Q: The target is a zinc finger CHC2-type domain-containing protein from Alphaproteobacteria: MTIEALPFRHIQFVAVNAACLSSFSALLASWLPDGHRWGQEWVARNPTRADRHPGSFKINMKTGYWADFATSDRGGDPVSLYAYLNGVSQVQAARDLVETWGMI

The starting binder is a nanobody, numbered sequentially: QLQLVESGGGLVQPGGSLRLSCEASGFTFRISFMGWYRQAPGKQRELVAYILANGGTDYADSVKGRFTISRDNAKNTVYLQMNSLRPEDTAIYYCAKFFVTTDLDIIVYWGKGTPVTVSS

Co-folded model of the target and the binder:
């Protein structure tokens, strides 16, 4: 077992995001338990604001793209979503997700 | 116990094809980040291709268009289809499991390898 640099920068984030996407519906049920599946999307209240009704906060489970159409907040992957929901940097979000699975 | 068992290597003529297989055990394969390395005599070990948990792939420039990495999650197996083989593809080929650590370092574990010789 050895540490070795891969040829691409940020591959760690790509790998973490790919792992999230492979089981994303289960993660979203955990992160946003008041949401529900609607086609390819998870639709929920945005817990970062006083959002009384699900409907404007949507996460595409295939791509990881997410948006709050009421605020225009958005992101492109599960790491950014975790960072948004938990108020942490994307680096810290990636670390938290790796800790959840141990090493991936 | 983590194990990577490569097979499918051998002697092949230039222009020929081989398919390498890597049976994996001892970790959750479906979320795994996998790849293939090779080491030719007298050269440094080099990354050939990788495949992410969601199926995303990339390749070394020297093999693009000729090699295809794939995975079968039901069989816990990674493949490397090698077409249009050249003498410079002669190497020991190693299946690899990449680990992303909590410090966001990458650790590579690879197997014993399977030798490939491309010669007339």
């Amino acid at each position: 077992m050895t540490i070795e640099a891969l040829p691409f920068r940020h591959i760690q984030f790509v790998a973490v995001n790919a792992a999230c996407l492979s089981s994303f519906s289960a993660l979203l049920a955990s992160w946003l338990p008041d949401g529900h599946r609607w086609g390819q999307e998870w639709v929920a209240r945005n817990p970062t604001r006083a959002d009384r009704h699900p409907g404007s906060f949507k996460i595409n489970m295939k791509t990881g793209y997410w948006a709050d159409f009421a605020t225009s907040d958005r992101g492109g992957d599960p790491v950014s979503l975790y960072a948004y929901l938990n108020g942490v940097s994307q680096v810290q979000a990636a670390r938290d997700l790796v800790e959840t699975w141990g090493m991936i | 116990q983590l194990q990577l068992v490569e097979s499918g290597g051998g002697l092949v003529q230039p222009g020929g094809s081989l398919r390498l297989s890597c049976e994996a055990s001892g970790f959750t394969f479906r979320i795994s980040f996998m790849g293939w390395y090779r080491q030719a005599p007298g050269k440094q070990r080099e990354l050939v291709a990788y495949i992410l948990a969601n199926g995303g792939t990339d390749y070394a420039d020297s093999v693009k268009g000729r090699f295809t990495i794939s995975r079968d999650n039901a069989k816990n197996t990674v493949y490397l289809q090698m077409n249009s083989l050249r003498p410079e593809d002669t190497a020991i080929y190693y299946c690899a499991k990449f680990f992303v650590t909590t410090d966001l370092d990458i650790i590579v574990y690879w197997g014993k390898g399977t030798p490939v010789t491309v010669s007339s």

A: All structures and effects on binding here are computed predictions, with nothing measured.

Q: The binder's T101, in CDR3, rests against target M103. Could T101->V boost binding?

A: No, it is predicted to reduce binding sharply, and no reliable complex emerges. Valine swaps threonine's hydroxyl for a methyl, so this position may need some polarity.

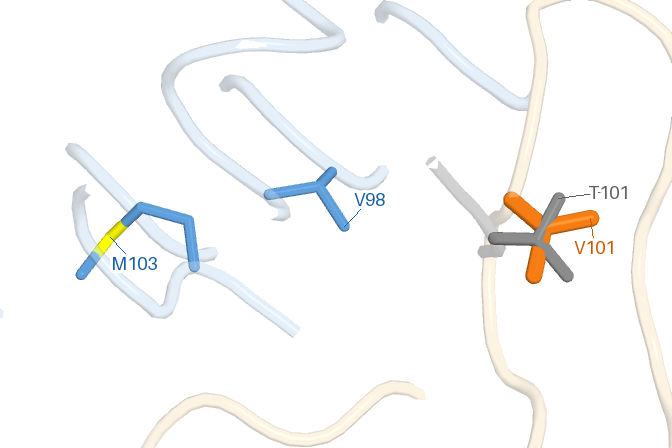
T101->V near target V98 and M103, with the old side chain gray, the new one orange and target residues blue. Dashes in these pictures mark polar contacts in a single prediction; the description keeps to bonds found in a majority of the models.

Q: F98, in the binder's CDR3, touches target L6. What is the predicted effect of F98->P on binding?

A: Negative, and strongly so. The binder finds no convincing placement. Proline removes the aromatic ring and constrains the backbone, either of which could unsettle the loop.

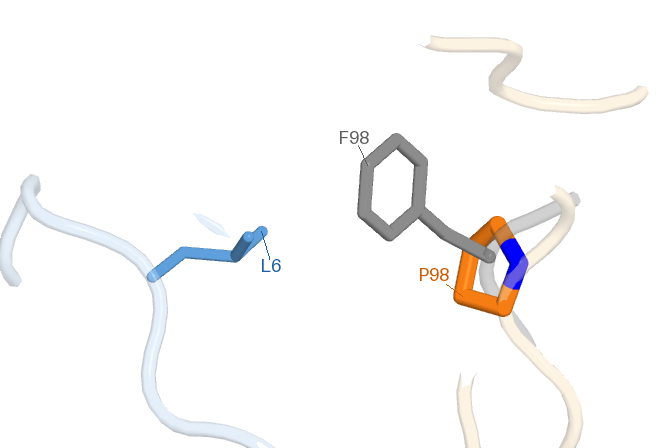
F98->P near target L6, with the variant laid onto the earlier pose.

Q: The binder's CDR3 residue I106 nestles against target L6, I11 and Q12, and shares a backbone hydrogen bond with E4. With I106->F, would the complex be more or less stable?

A: Less stable, as modelled. Phenylalanine keeps the packing partners but loses the hydrogen bond, and binder L47 leaves target P7. The ring may be too bulky to fit as isoleucine does.

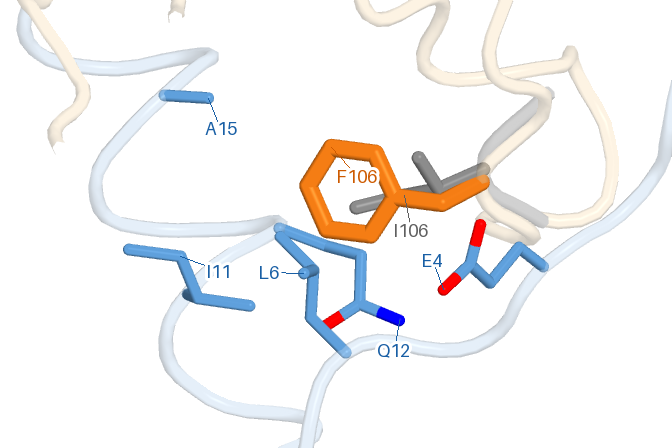
I106->F among target E4, L6, I11, Q12 and A15.

Q: S32, in the binder's CDR1, only grazes target I104. Does the S32->F design outperform the best design so far?

A: No, it is predicted to underperform badly, with no dependable binding arrangement. There may be no room for a large ring in place of serine.

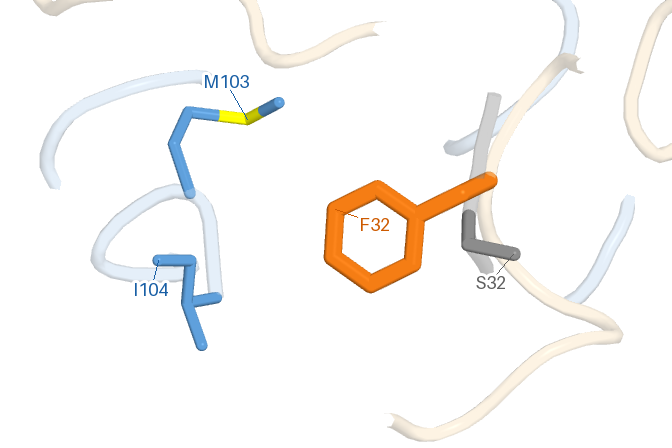
S32->F near target M103 and I104.

Q: Back at binder T101, beside target M103, I need something at least as good as the best design so far. Does T101->D clear that bar?

A: Yes, it matches it in predicted binding, though a tie is not carried forward. Aspartate still meets M103, while binder F99 and W110 pick up target I104 and T2, respectively. This fits a preference for polarity here.

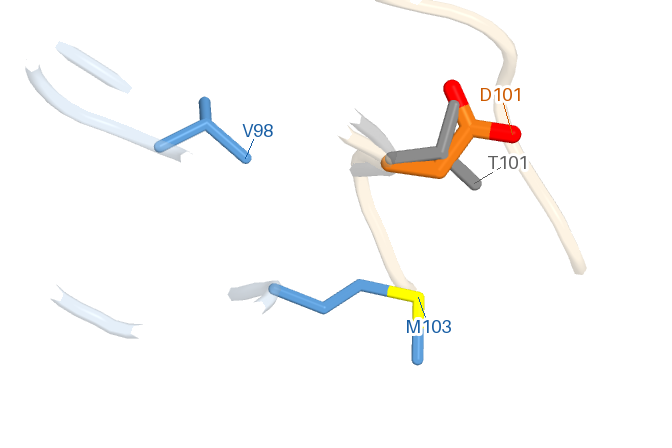
T101->D near target V98 and M103.

Q: The binder's F99, in CDR3, also leans on target M103. Is F99->W an upgrade?

A: No, it is predicted to be a sideways move, so F99 stays. Tryptophan touches the same methionine, and its larger ring seems to add nothing.

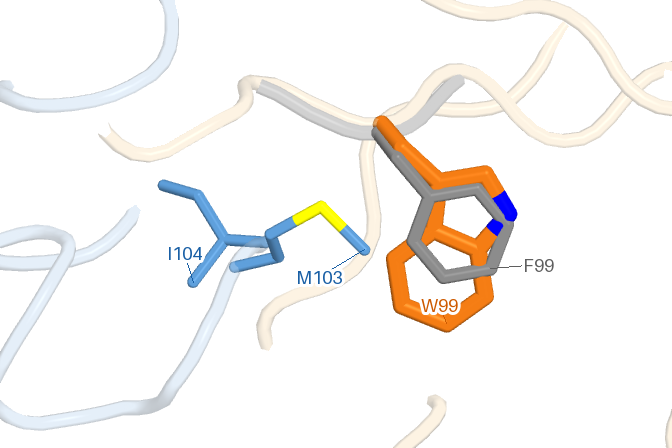
F99->W beside target M103 and I104.

Q: A53, in the binder's CDR2, sits against A18 and A19 on a target helix. Could A53->L strengthen binding?

A: No, weaker binding is expected. Leucine contacts target A15 and A18 instead. Binder F99 gains target I104, but binder I31 loses target W101, and binder F33 loses target L6 and A15. The extra bulk probably nudges the binder off its seat.

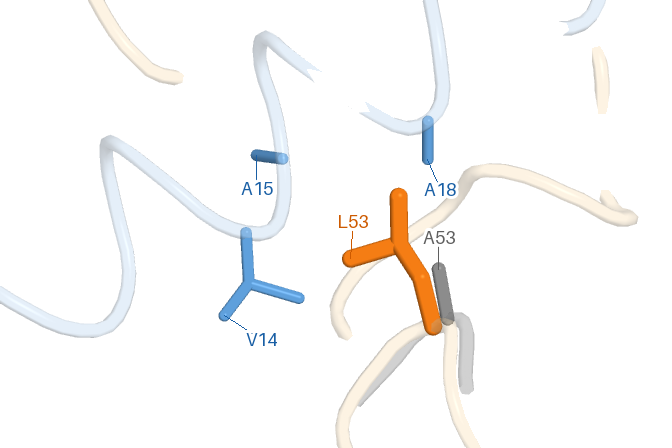
A53->L near target V14, A15 and A18, with the old binder laid onto the new pose.

Q: What, does T101->I do to binding, again at the binder threonine that touches target M103?

A: Negative is the prediction, by a wide margin, and no credible complex forms. With valine also failing and aspartate tolerated, a purely hydrophobic side chain seems unsuitable despite the neighboring methionine.

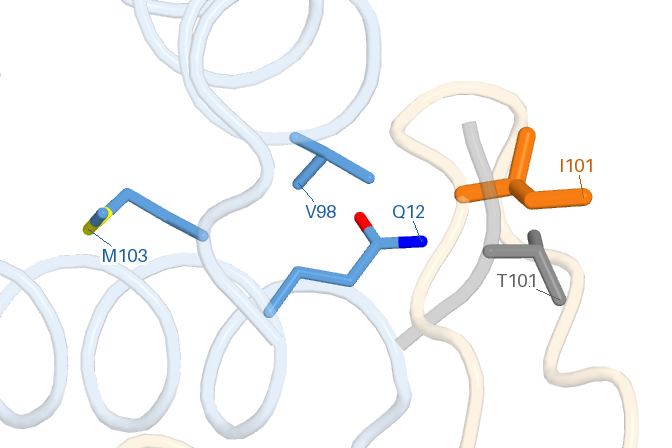
T101->I near target Q12, V98 and M103.

Q: If I106->N replaced the binder isoleucine that meets target E4, L6, I11 and Q12, would the complex gain or lose stability?

A: It is predicted to be far less stable, with no trustworthy pose. Polar asparagine is probably a poor partner for the target's leucine and isoleucine.

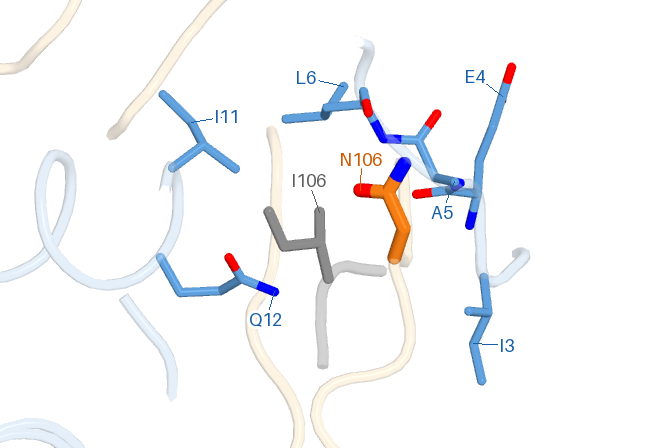
I106->N near target E4, L6, I11 and Q12, with the variant laid onto the earlier pose.

Q: K97, at the start of the binder's CDR3, hydrogen-bonds to the backbone of target I104. Is it fair to say K97->F outperforms the best design so far?

A: Yes, it does in the predictions, and it is carried forward. F97 only brushes target M103. Binder R30 gains a hydrogen bond to target S23, while binder I106 and V108 lose their backbone bonds to target E4 and T2. A nonpolar ring may suit the target's hydrophobic tail, but these contacts do not clearly explain the gain.

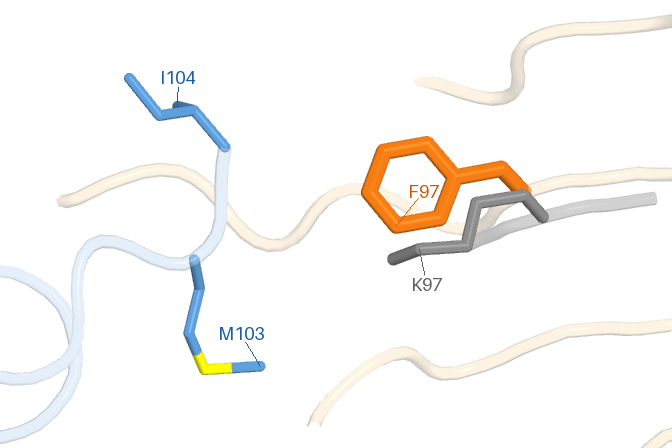
K97->F beside target M103 and I104.

Q: The binder's Y59, in CDR2, has no lasting contact with the target. Is Y59->P at least as good as the best design so far, which now carries F97?

A: Yes, predicted binding is level, but the replacement is not kept. Proline makes no steady contact either, which probably explains the tie.

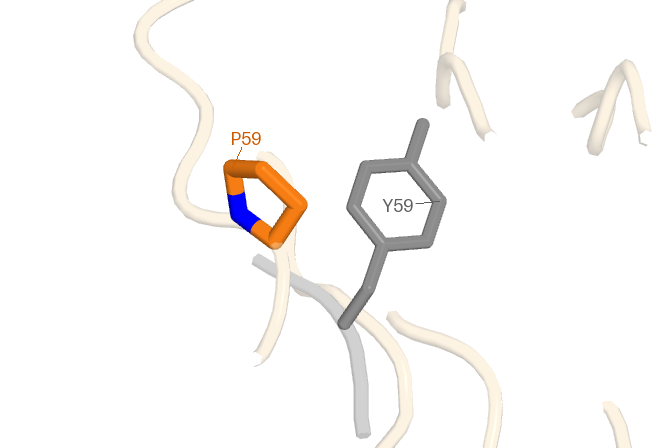
Y59->P, with no target residue close enough to draw.

Q: V100, in the binder's CDR3, presses on target Q12. Is V100->G an upgrade?

A: No, it is a large predicted downgrade, leaving the binder without a well-defined position. Glycine removes the side chain and loosens the backbone, and either could matter.

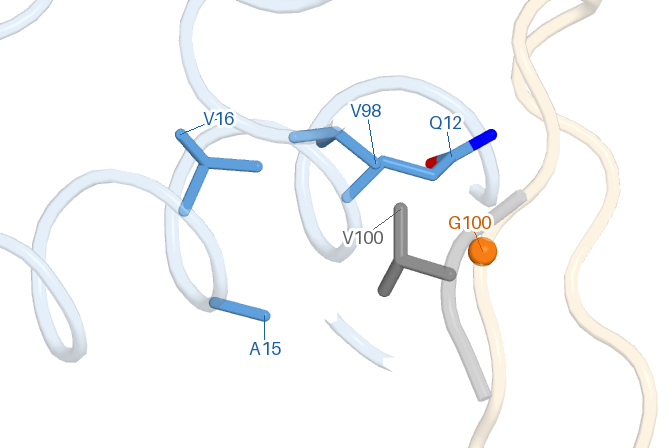
V100->G near target Q12, A15, V16 and V98, with the variant laid onto the earlier pose.

Q: The binder's L52, in CDR2, lies along target V14, A15 and A18. Could L52->F boost binding?

A: Yes, it is predicted to, and it joins F97 in the best design so far. Phenylalanine keeps those partners and reaches target I11, while binder T102 gains target V98. The broader ring likely covers more of this hydrophobic helix face.

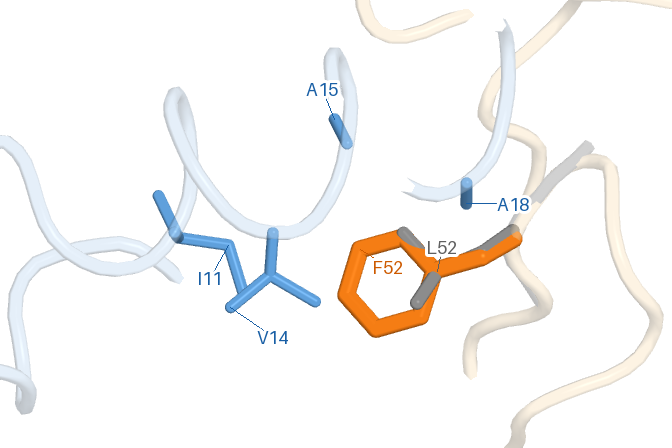
L52->F against target I11, V14, A15 and A18.

Q: Next door, binder A53 now touches target A18. How does A53->E affect predicted binding?

A: Negatively. Glutamate contacts target A18 and A19, and the binder shifts. Its T28, F29 and R30 gain contacts with target I104, M103 and W101, respectively, but its R30 loses target S23 and its F97 loses target I104. As with leucine, a longer side chain seems to disturb the fit.

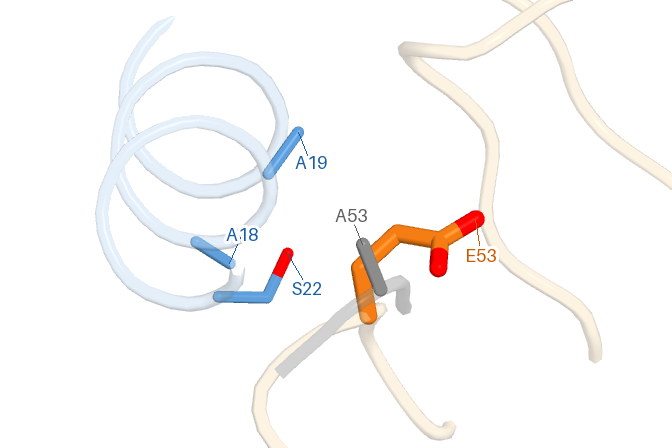
A53->E near target A18, A19 and S22.

Q: Binder I106 now rests against target Q12. Would I106->Q make the complex more or less stable?

A: Much less stable, by prediction, with no reliable docking. Together with asparagine and phenylalanine, this suggests that both hydrophobicity and shape matter here.

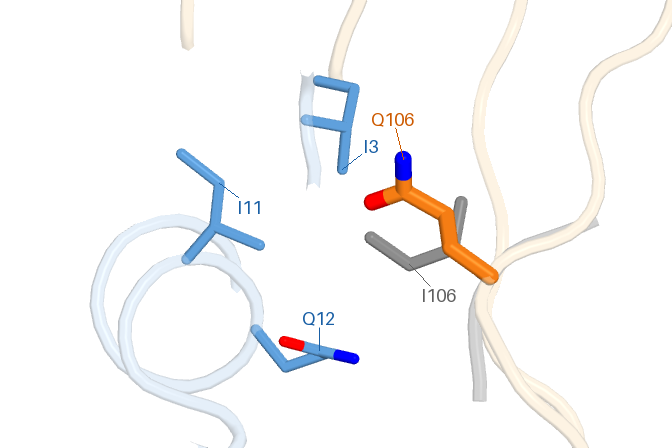
I106->Q near target I3, I11 and Q12, with the variant laid onto the earlier pose.

Q: T102, in the binder's CDR3, contacts target V98 and E99, and its backbone hydrogen-bonds to target R95. Does T102->V outperform the best design so far?

A: No, predicted performance is on par, so T102 stays. Valine retains the packing without the hydrogen bond, suggesting that its similar shape is enough.

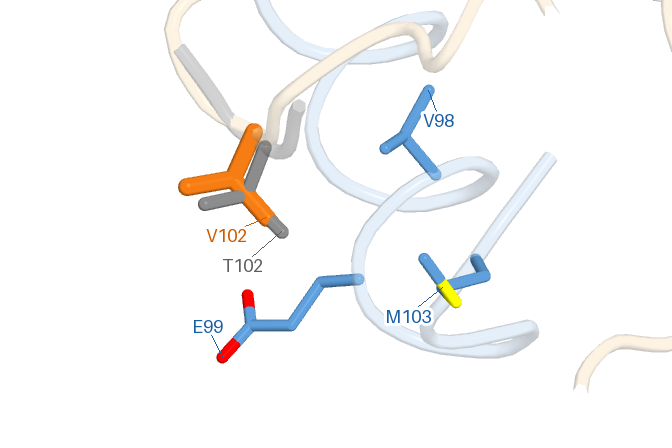
T102->V near target V98, E99 and M103.

Q: Which design is best overall?

A: The one combining K97->F and L52->F, predicted to bind far better than the start: QLQLVESGGGLVQPGGSLRLSCEASGFTFRISFMGWYRQAPGKQRELVAYIFANGGTDYADSVKGRFTISRDNAKNTVYLQMNSLRPEDTAIYYCAFFFVTTDLDIIVYWGKGTPVTVSS

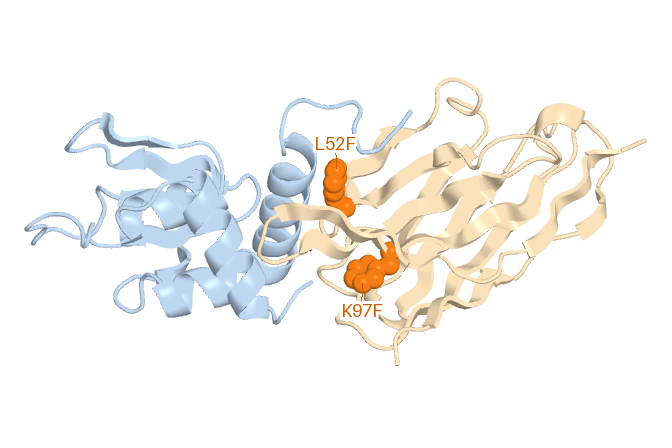
The final complex, with the target pale blue, the binder pale orange and the changed side chains F52 and F97 as orange spheres.

Q: What does this target want from a binder?

A: The predictions favor aromatic cover for the target's helix face at I11, V14, A15 and A18, supplied by binder F52 alongside F33 and Y50, with a small alanine at 53. They also favor rings at binder 97 and 99, against target I104 and M103. Polar contacts accompany this packing in the final model, though no replacement tests them directly: binder R30 hydrogen-bonds to target S22 and S23, and binder D103 forms a salt bridge with target R95.

Within the binder's CDR3, the predictions favor keeping F98, aliphatic V100 and I106 against target Q12, and a polar threonine or aspartate at 101, while 102 accepts threonine or valine. They disfavor a bulky ring at 32, longer side chains at 53, proline at 98, glycine at 100, valine or isoleucine at 101, and polar amides or phenylalanine at 106.